Side-chain replacements in a nanobody designed against the thioesterase YigI

The target was the medium/long-chain acyl-CoA thioesterase YigI from Mycobacterium.

Target sequence: MATLGAELRSIQPGLAEVEVPFLPGLSQQDGFFHAGVTIAILDTACGYAALTLMAHGSRVLTVELKVNLLAPAVGDRLRAHGEVLRPGRNLTVCRGDAYVVNGDDEKRVATILTTMTAVAAQDPTPTDLT

Starting nanobody, numbered sequentially along the chain: EVQLQESGGGLVQAGGSLRLSCAASGRTSSINVMGWFRQAPGKEREFVAEIMLDIGNTYYADSVKGRFTISRDNAKNTVYLQMNSLKPEDTAVYYCAARDLMSQEPAYWGQGTQVTVSS

Modelled complex:
Amino acid sequence: MATLGAELRSIQPGLAEVEVPFLPGLSQQDGFFHAGVTIAILDTACGYAALTLMAHGSRVLTVELKVNLLAPAVGDRLRAHGEVLRPGRNLTVCRGDAYVVNGDDEKRVATILTTMTAVAAQDPTPTDLT
Amino acid sequence: EVQLQESGGGLVQAGGSLRLSCAASGRTSSINVMGWFRQAPGKEREFVAEIMLDIGNTYYADSVKGRFTISRDNAKNTVYLQMNSLKPEDTAVYYCAARDLMSQEPAYWGQGTQVTVSS
């Protein structure tokens, strides 16, 4: 998250929205966001969405993902929506879409389907010795 | 980047109530979970309660469930811990803590506020 300059824009049960502003280091000479950035922000949005439904103290890990890059990512910021399709004890399935944003205009540039797992929840009192 | 300031600690008799406040300032966009830990003399710091600021989901240590309530006022970047039915065992320094939901450990801590419950 911090490495990309990504910010959580909104979060609801099973839903998250993450955004990365255009940074010169994230683009090629033509002004396109690098595909790796688009993939990372989609995975992050799905991770936040999944965490809202996982047990307290869980960590989220991506088991597998498939991304389709649908259009050149040209714009002022890159925004990703993540949504849980199927919550589960062991596996959580998410989908997401990425958009380039210019003012009020949005254009979808990628989509993701991903499967995530929760790493075993830790004690909700991690320092409790009483 | 983020500063946390606790207030509301003090001395109270067993069975009494106190309300702690924690105001966040600085780059608050980097945090989305706030909560409370406490540390009694000679003991390790322990989790008390936390709240997801955007959603309102709350979590409590078993030792305080039903007695303590965490709440938030996002317009003021402040969380509260209402502590009812206080026991001498609740005596501790209470620390405000803040984190991102993706992080398991708090990134920011307040200086702490003393709560003392007399029998």

All structures and changes in binding described here were predicted by computation, and none was observed experimentally.

The first round combined I55V in CDR2 with L101F in CDR3 and was computed to be strongly unfavorable. In the starting design, Ile55 lay against the target's Gln12, Pro13 and Thr52, and Leu101 against its Tyr48 and Leu51. The variant could not be placed reliably on the target. Both replacements were hydrophobic, which suggested that size or shape mattered at one or both sites. The starting design remained the parent.

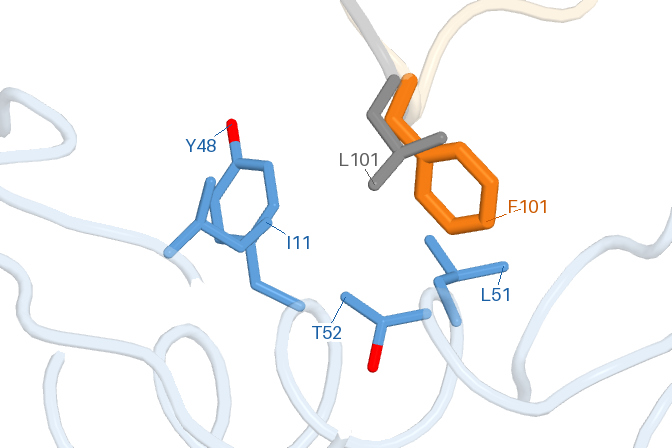
L101F overlaid on the parent's pose near target Ile11, Tyr48, Leu51 and Thr52, with the old side chain gray, the new one orange and target residues blue. In every panel, a dashed line is a polar contact in that particular model; the description keeps to bonds found in a majority of the models.

Round two introduced S30G in CDR1 and S103A in CDR3, and the predicted effect was positive. Neither position touched the target consistently before or after, so the contacts did not explain the gain, although an influence on loop conformation was possible. Both replacements were carried forward.

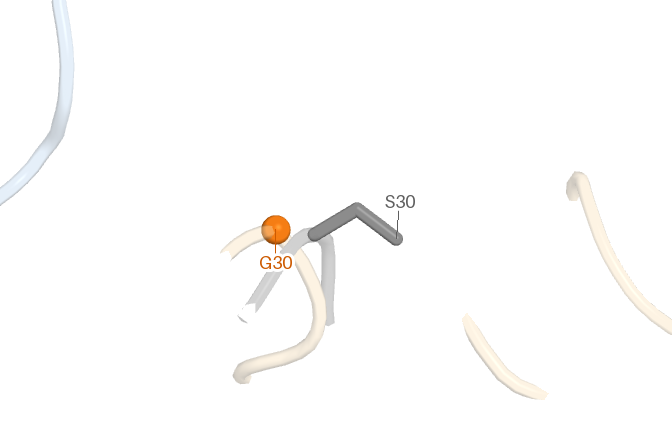
S30G, with no target residue near enough to be drawn.

With D54L and Y59Q, both in CDR2, the modelled interaction became much weaker in round three. Leu54 rested on target Ile11 as the aspartate had, Gln59 took over the tyrosine's contact with target His56, and the binder's Met52 gained a contact with target Thr52. The loss was not evident from these pairings, though glutamine may have been a poor substitute for an aromatic ring against the histidine. The parent was kept.

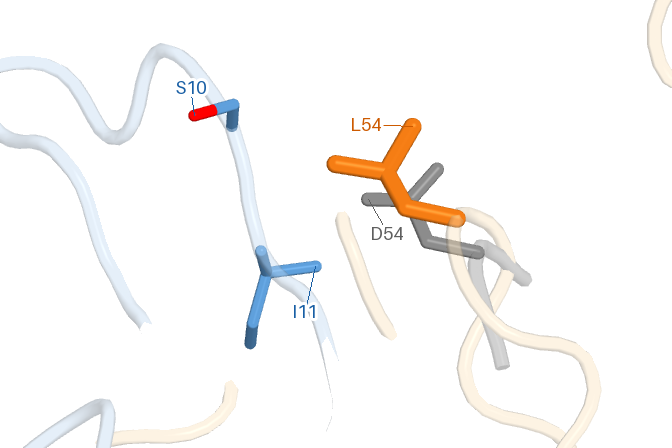
D54L beside target Ser10 and Ile11.

Round four paired D54E with L101K, and the predicted effect was strongly negative. In the parent, Asp54 touched target Ile11 and Leu101 touched target Tyr48 and Leu51, but no dependable arrangement emerged for the variant, which was dropped. Placing a charged lysine against that largely nonpolar patch was a plausible cause, although the longer acid at position 54 could have contributed.

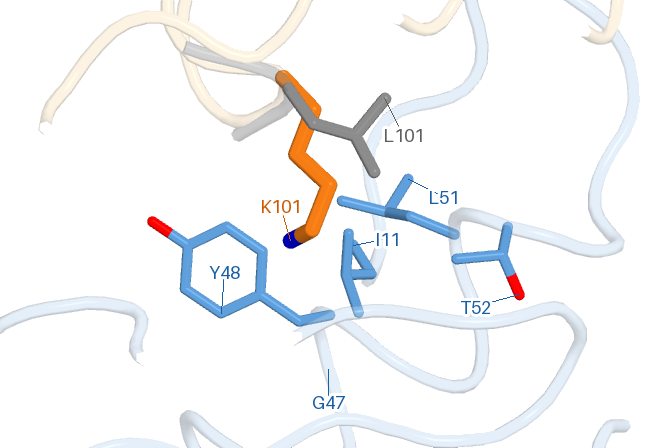
L101K superimposed on the parent's pose, with target Gly47, Tyr48, Leu51 and Thr52.

The replacements of round five, I55T and M102F, were computed to be highly unfavorable and were not retained. Ile55 had covered the target's Ile11, Gln12, Pro13 and Thr52, while Met102 in CDR3 had reached its helical residues Thr44, Gly47, Tyr48 and Leu51 and its strand residue Val60. The variant's position on the target was uncertain. Threonine offered less nonpolar surface than isoleucine, and a rigid phenyl ring may not have fitted where flexible methionine did.

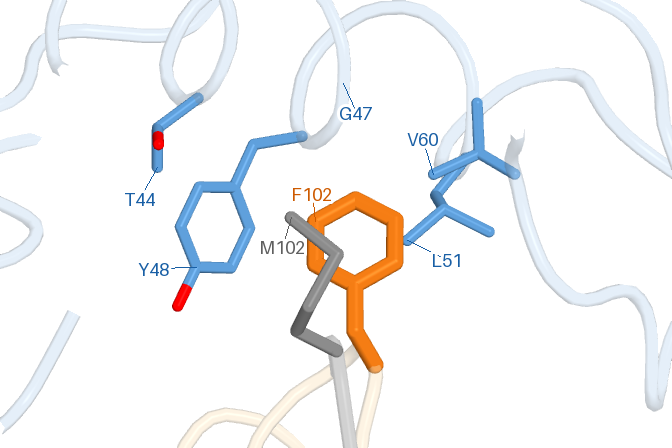
M102F laid onto the parent's pose among target Thr44, Gly47, Tyr48, Leu51 and Val60.

In round six, Y59F and L101I made the modelled interaction far weaker. Phe59 still met target His56, and Ile101 still met target Tyr48 and Leu51, so the contacts gave no clear reason. The missing tyrosine hydroxyl might have mattered, as might the branching of isoleucine closer to the backbone. The parent stayed as it was.

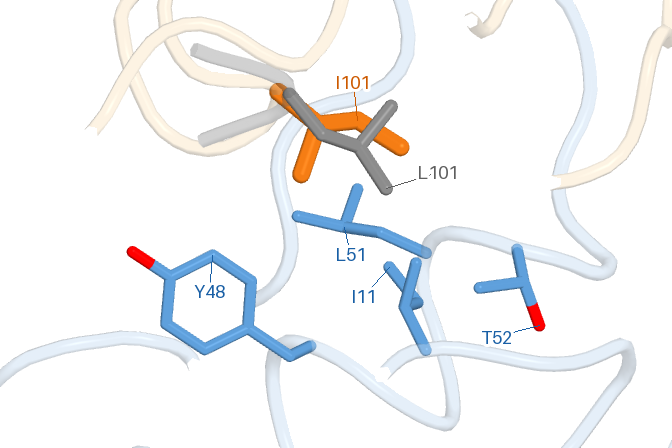
L101I with target Ile11, Tyr48, Leu51 and Thr52.

Round seven brought M52I and D54Q into CDR2, a combination computed to be favorable. The binder shifted on the target, and position 52 exchanged a glancing contact with target Leu51 and Thr52 for an equally faint one with Ile11. Whereas Asp54 had only leaned on target Ile11, Gln54 lay against both Ser10 and Ile11 and formed a hydrogen bond to the Ile11 backbone. A longer, neutral amide probably suited this target strand, although its effect could not be separated from that of M52I. This variant became the parent.

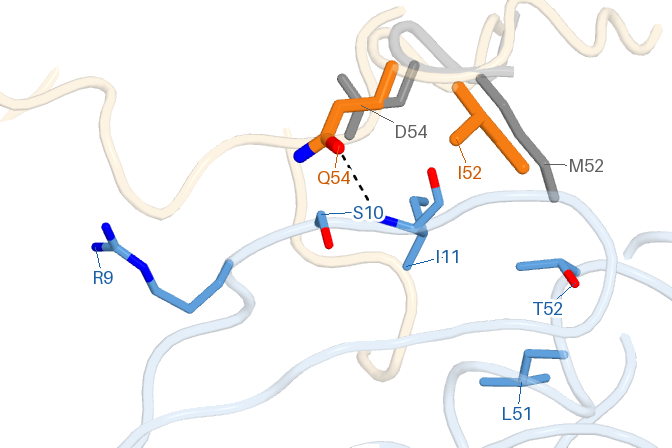
D54Q and M52I with target Arg9, Ser10, Ile11, Leu51 and Thr52.

For L101I and M102I, tried in round eight, the predicted effect was large and negative. In the parent, both CDR3 residues pressed on target Tyr48 and Leu51, and Met102 also on Gly47. The variant yielded no trustworthy complex and was set aside. Two adjacent β-branched side chains may have been unable to follow the helix surface as leucine and methionine did.

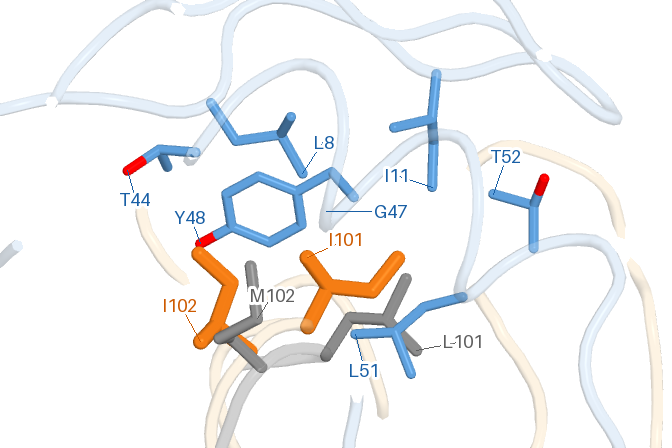
M102I and L101I overlaid on the parent's pose, with target residues including Thr44, Gly47, Tyr48 and Leu51.

Round nine tested I52A with L101Q, and the modelled interaction weakened greatly. Ile52 had only brushed target Ile11, whereas Leu101 had sat against target Tyr48 and Leu51. The variant's contacts could not be assigned with confidence. A polar amide in place of the leucine seemed the likelier problem, though shortening position 52 might also have unsettled CDR2. Neither replacement was kept.

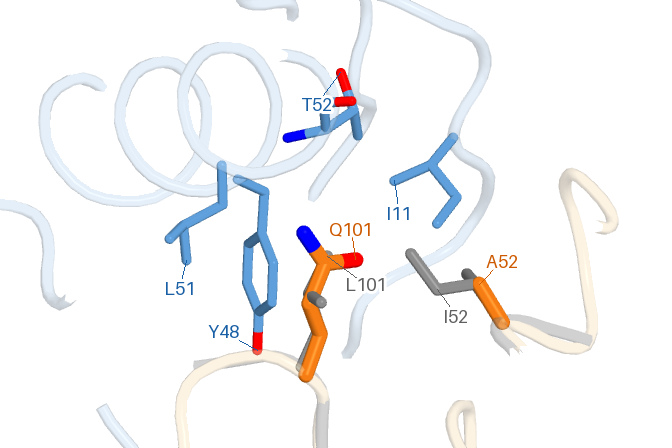
L101Q and I52A placed on the parent's pose near target Ile11, Tyr48, Leu51 and Thr52.

In round ten, Y59R together with L101I was computed to be very unfavorable. Arg59 preserved the contact with target His56 and added hydrogen bonds to the backbone of target Leu51 and Met54, while Ile101 stayed on target Tyr48 and Leu51. However, the binder moved, and its Gln54 lost both the contact with target Ser10 and the hydrogen bond to Ile11. The new bonds apparently did not make up for that displacement or for the altered shape at position 101, and the parent was retained.

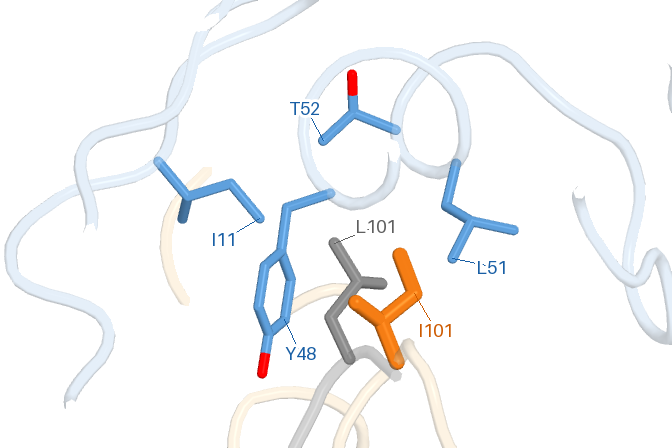
L101I shown against target Ile11, Tyr48, Leu51 and Thr52.

Round eleven combined N57K in CDR2 with E105I in CDR3, and the modelled interaction grew stronger. Asn57 had scarcely reached target Thr52, but the longer lysine donated a hydrogen bond to its backbone. Position 105 had no persistent contact in either form, and the binder's Glu50 ceased to pack against target His56. The new hydrogen bond was the most visible explanation, but removing the charge of Glu105 could also have helped. Both replacements passed into the parent.

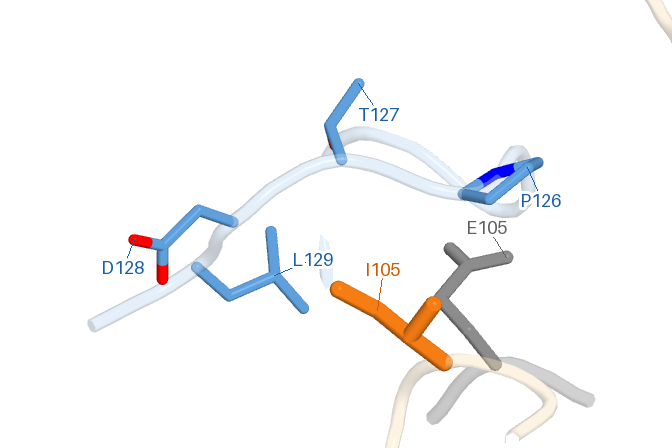
E105I with target Pro126, Thr127, Asp128 and Leu129.

The predicted effect of I52L and I105K in round twelve was essentially neutral. Leu52 gave up the marginal contact of Ile52 with target Ile11, and Lys105, like the isoleucine before it, held no lasting contact. Neither side chain appeared to bear much of the interface, and the parent was unchanged.

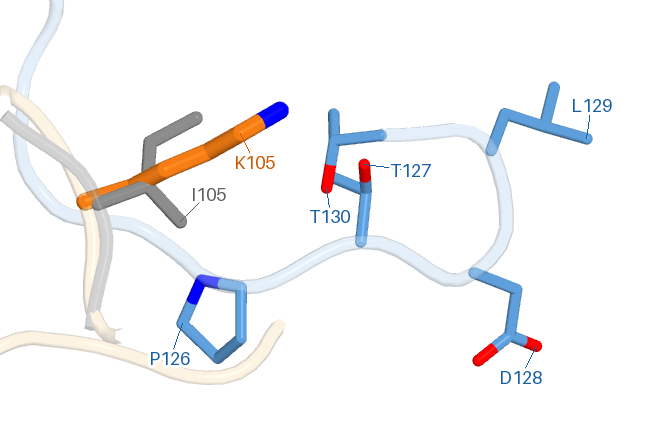
I105K with the target segment from Pro126 to Thr130.

In round thirteen, I31V in CDR1 and I105G left the modelled interaction about as strong as before. Neither position engaged the target steadily in either design. Similar results with isoleucine, lysine and glycine suggested that position 105 had no particular need for a hydrophobic side chain. The parent again stood.

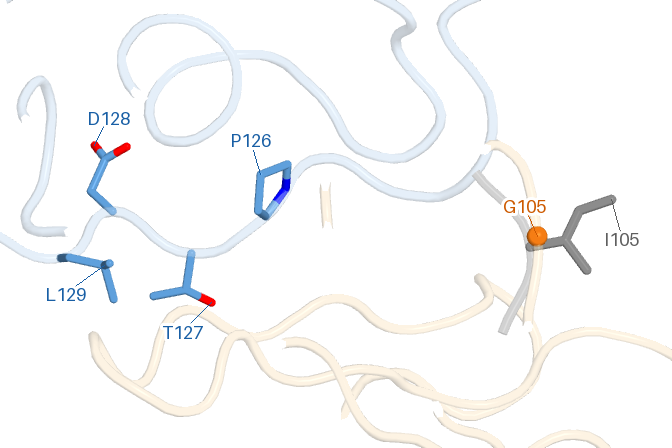
I105G alongside target Pro126, Thr127, Asp128 and Leu129.

Round fourteen introduced Y59E and M102R, which were computed to be strongly unfavorable. Glu59 touched target Ala55 as well as His56. Arg102 kept the methionine's contacts with target Tyr48 and Leu51, lost Gly47 and reached Met1 and Thr44. Elsewhere in the binder, Glu50 regained its packing against target His56, but Asn32 parted from target Leu8, and Gln54 lost its contact with target Ser10 and its hydrogen bond to Ile11. Charged groups at one or both packing sites may have disturbed the fit along the target strand. The variant was discarded.

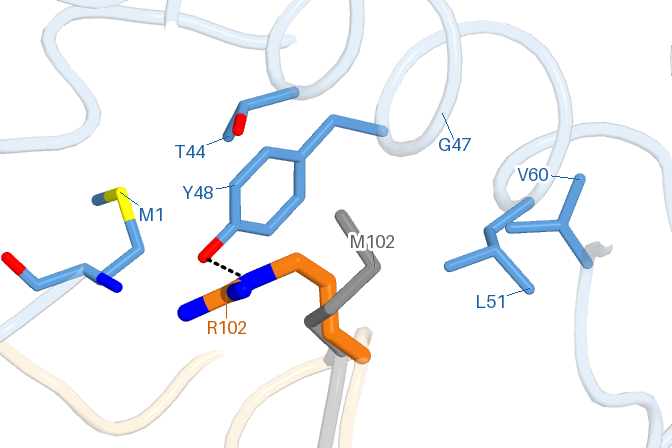
M102R among target Met1, Thr44, Gly47, Tyr48, Leu51 and Val60.

With Q54G and D100I in round fifteen, the predicted effect was sharply negative. Gly54 retained none of the glutamine's hold on target Ser10 and Ile11. In CDR3, Asp100 had both rested on target Tyr48 and hydrogen-bonded to it, whereas Ile100 merely grazed it. The binder's Asn32 also lost contact with target Leu8. Removing hydrogen-bonding side chains from both loops probably accounted for the decline, in unknown proportions, and the parent was kept.

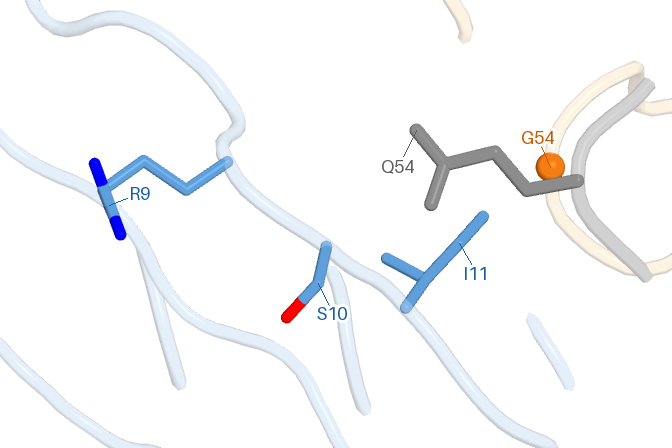
Q54G beside target Arg9, Ser10 and Ile11.

The best design overall was the one from round eleven, carrying S30G, M52I, D54Q, N57K, S103A and E105I. Its modelled interaction was much stronger than that of the starting nanobody, and its interface was predicted with confidence.

Final sequence: EVQLQESGGGLVQAGGSLRLSCAASGRTSGINVMGWFRQAPGKEREFVAEIILQIGKTYYADSVKGRFTISRDNAKNTVYLQMNSLKPEDTAVYYCAARDLMAQIPAYWGQGTQVTVSS

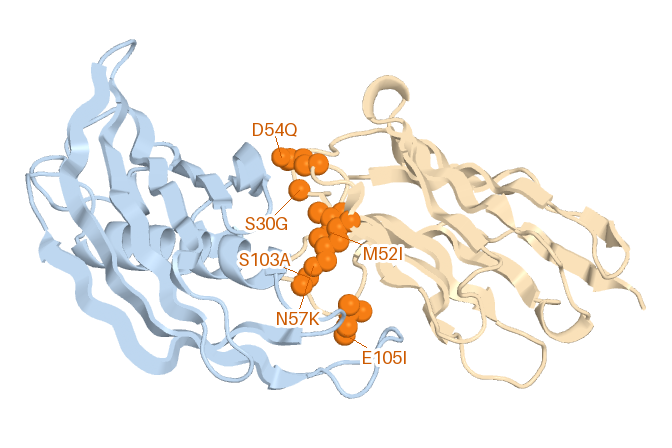
The whole final complex, with the target pale blue, the binder pale orange and the side chains that differ from the start as orange spheres.

Taken together, the predictions favored a binder that covered the target helix at Gly47, Tyr48 and Leu51 with leucine at position 101 and flexible, nonpolar methionine at 102, while Asp100 hydrogen-bonded to target Tyr48. In CDR2 they favored isoleucine at 55, spanning the target's Ile11 to Pro13 and Thr52, flanked by polar side chains long enough to bond to the target backbone: Gln54 to Ile11 and Lys57 to Thr52. Target His56 was met by the binder's aromatic Tyr59 and framework Phe47 and by a hydrogen bond from Glu50. The latter two were never varied, nor were the binder's Asn32 and Gln104, which touched target Leu8 and Arg59 respectively.

The predictions allowed some latitude at binder positions 31 and 105, and either isoleucine or leucine at 52. They disfavored every variant that altered Ile55, Tyr59, Asp100, Leu101 or Met102, even conservatively, and those with leucine, glutamate or glycine at 54. Because replacements always came in pairs, these preferences remained inferences for any single position. The pattern they supported was to preserve the shape of the nonpolar and aromatic contacts, keep new charges out of them, and add backbone hydrogen bonds from neighboring positions without sacrificing those already formed.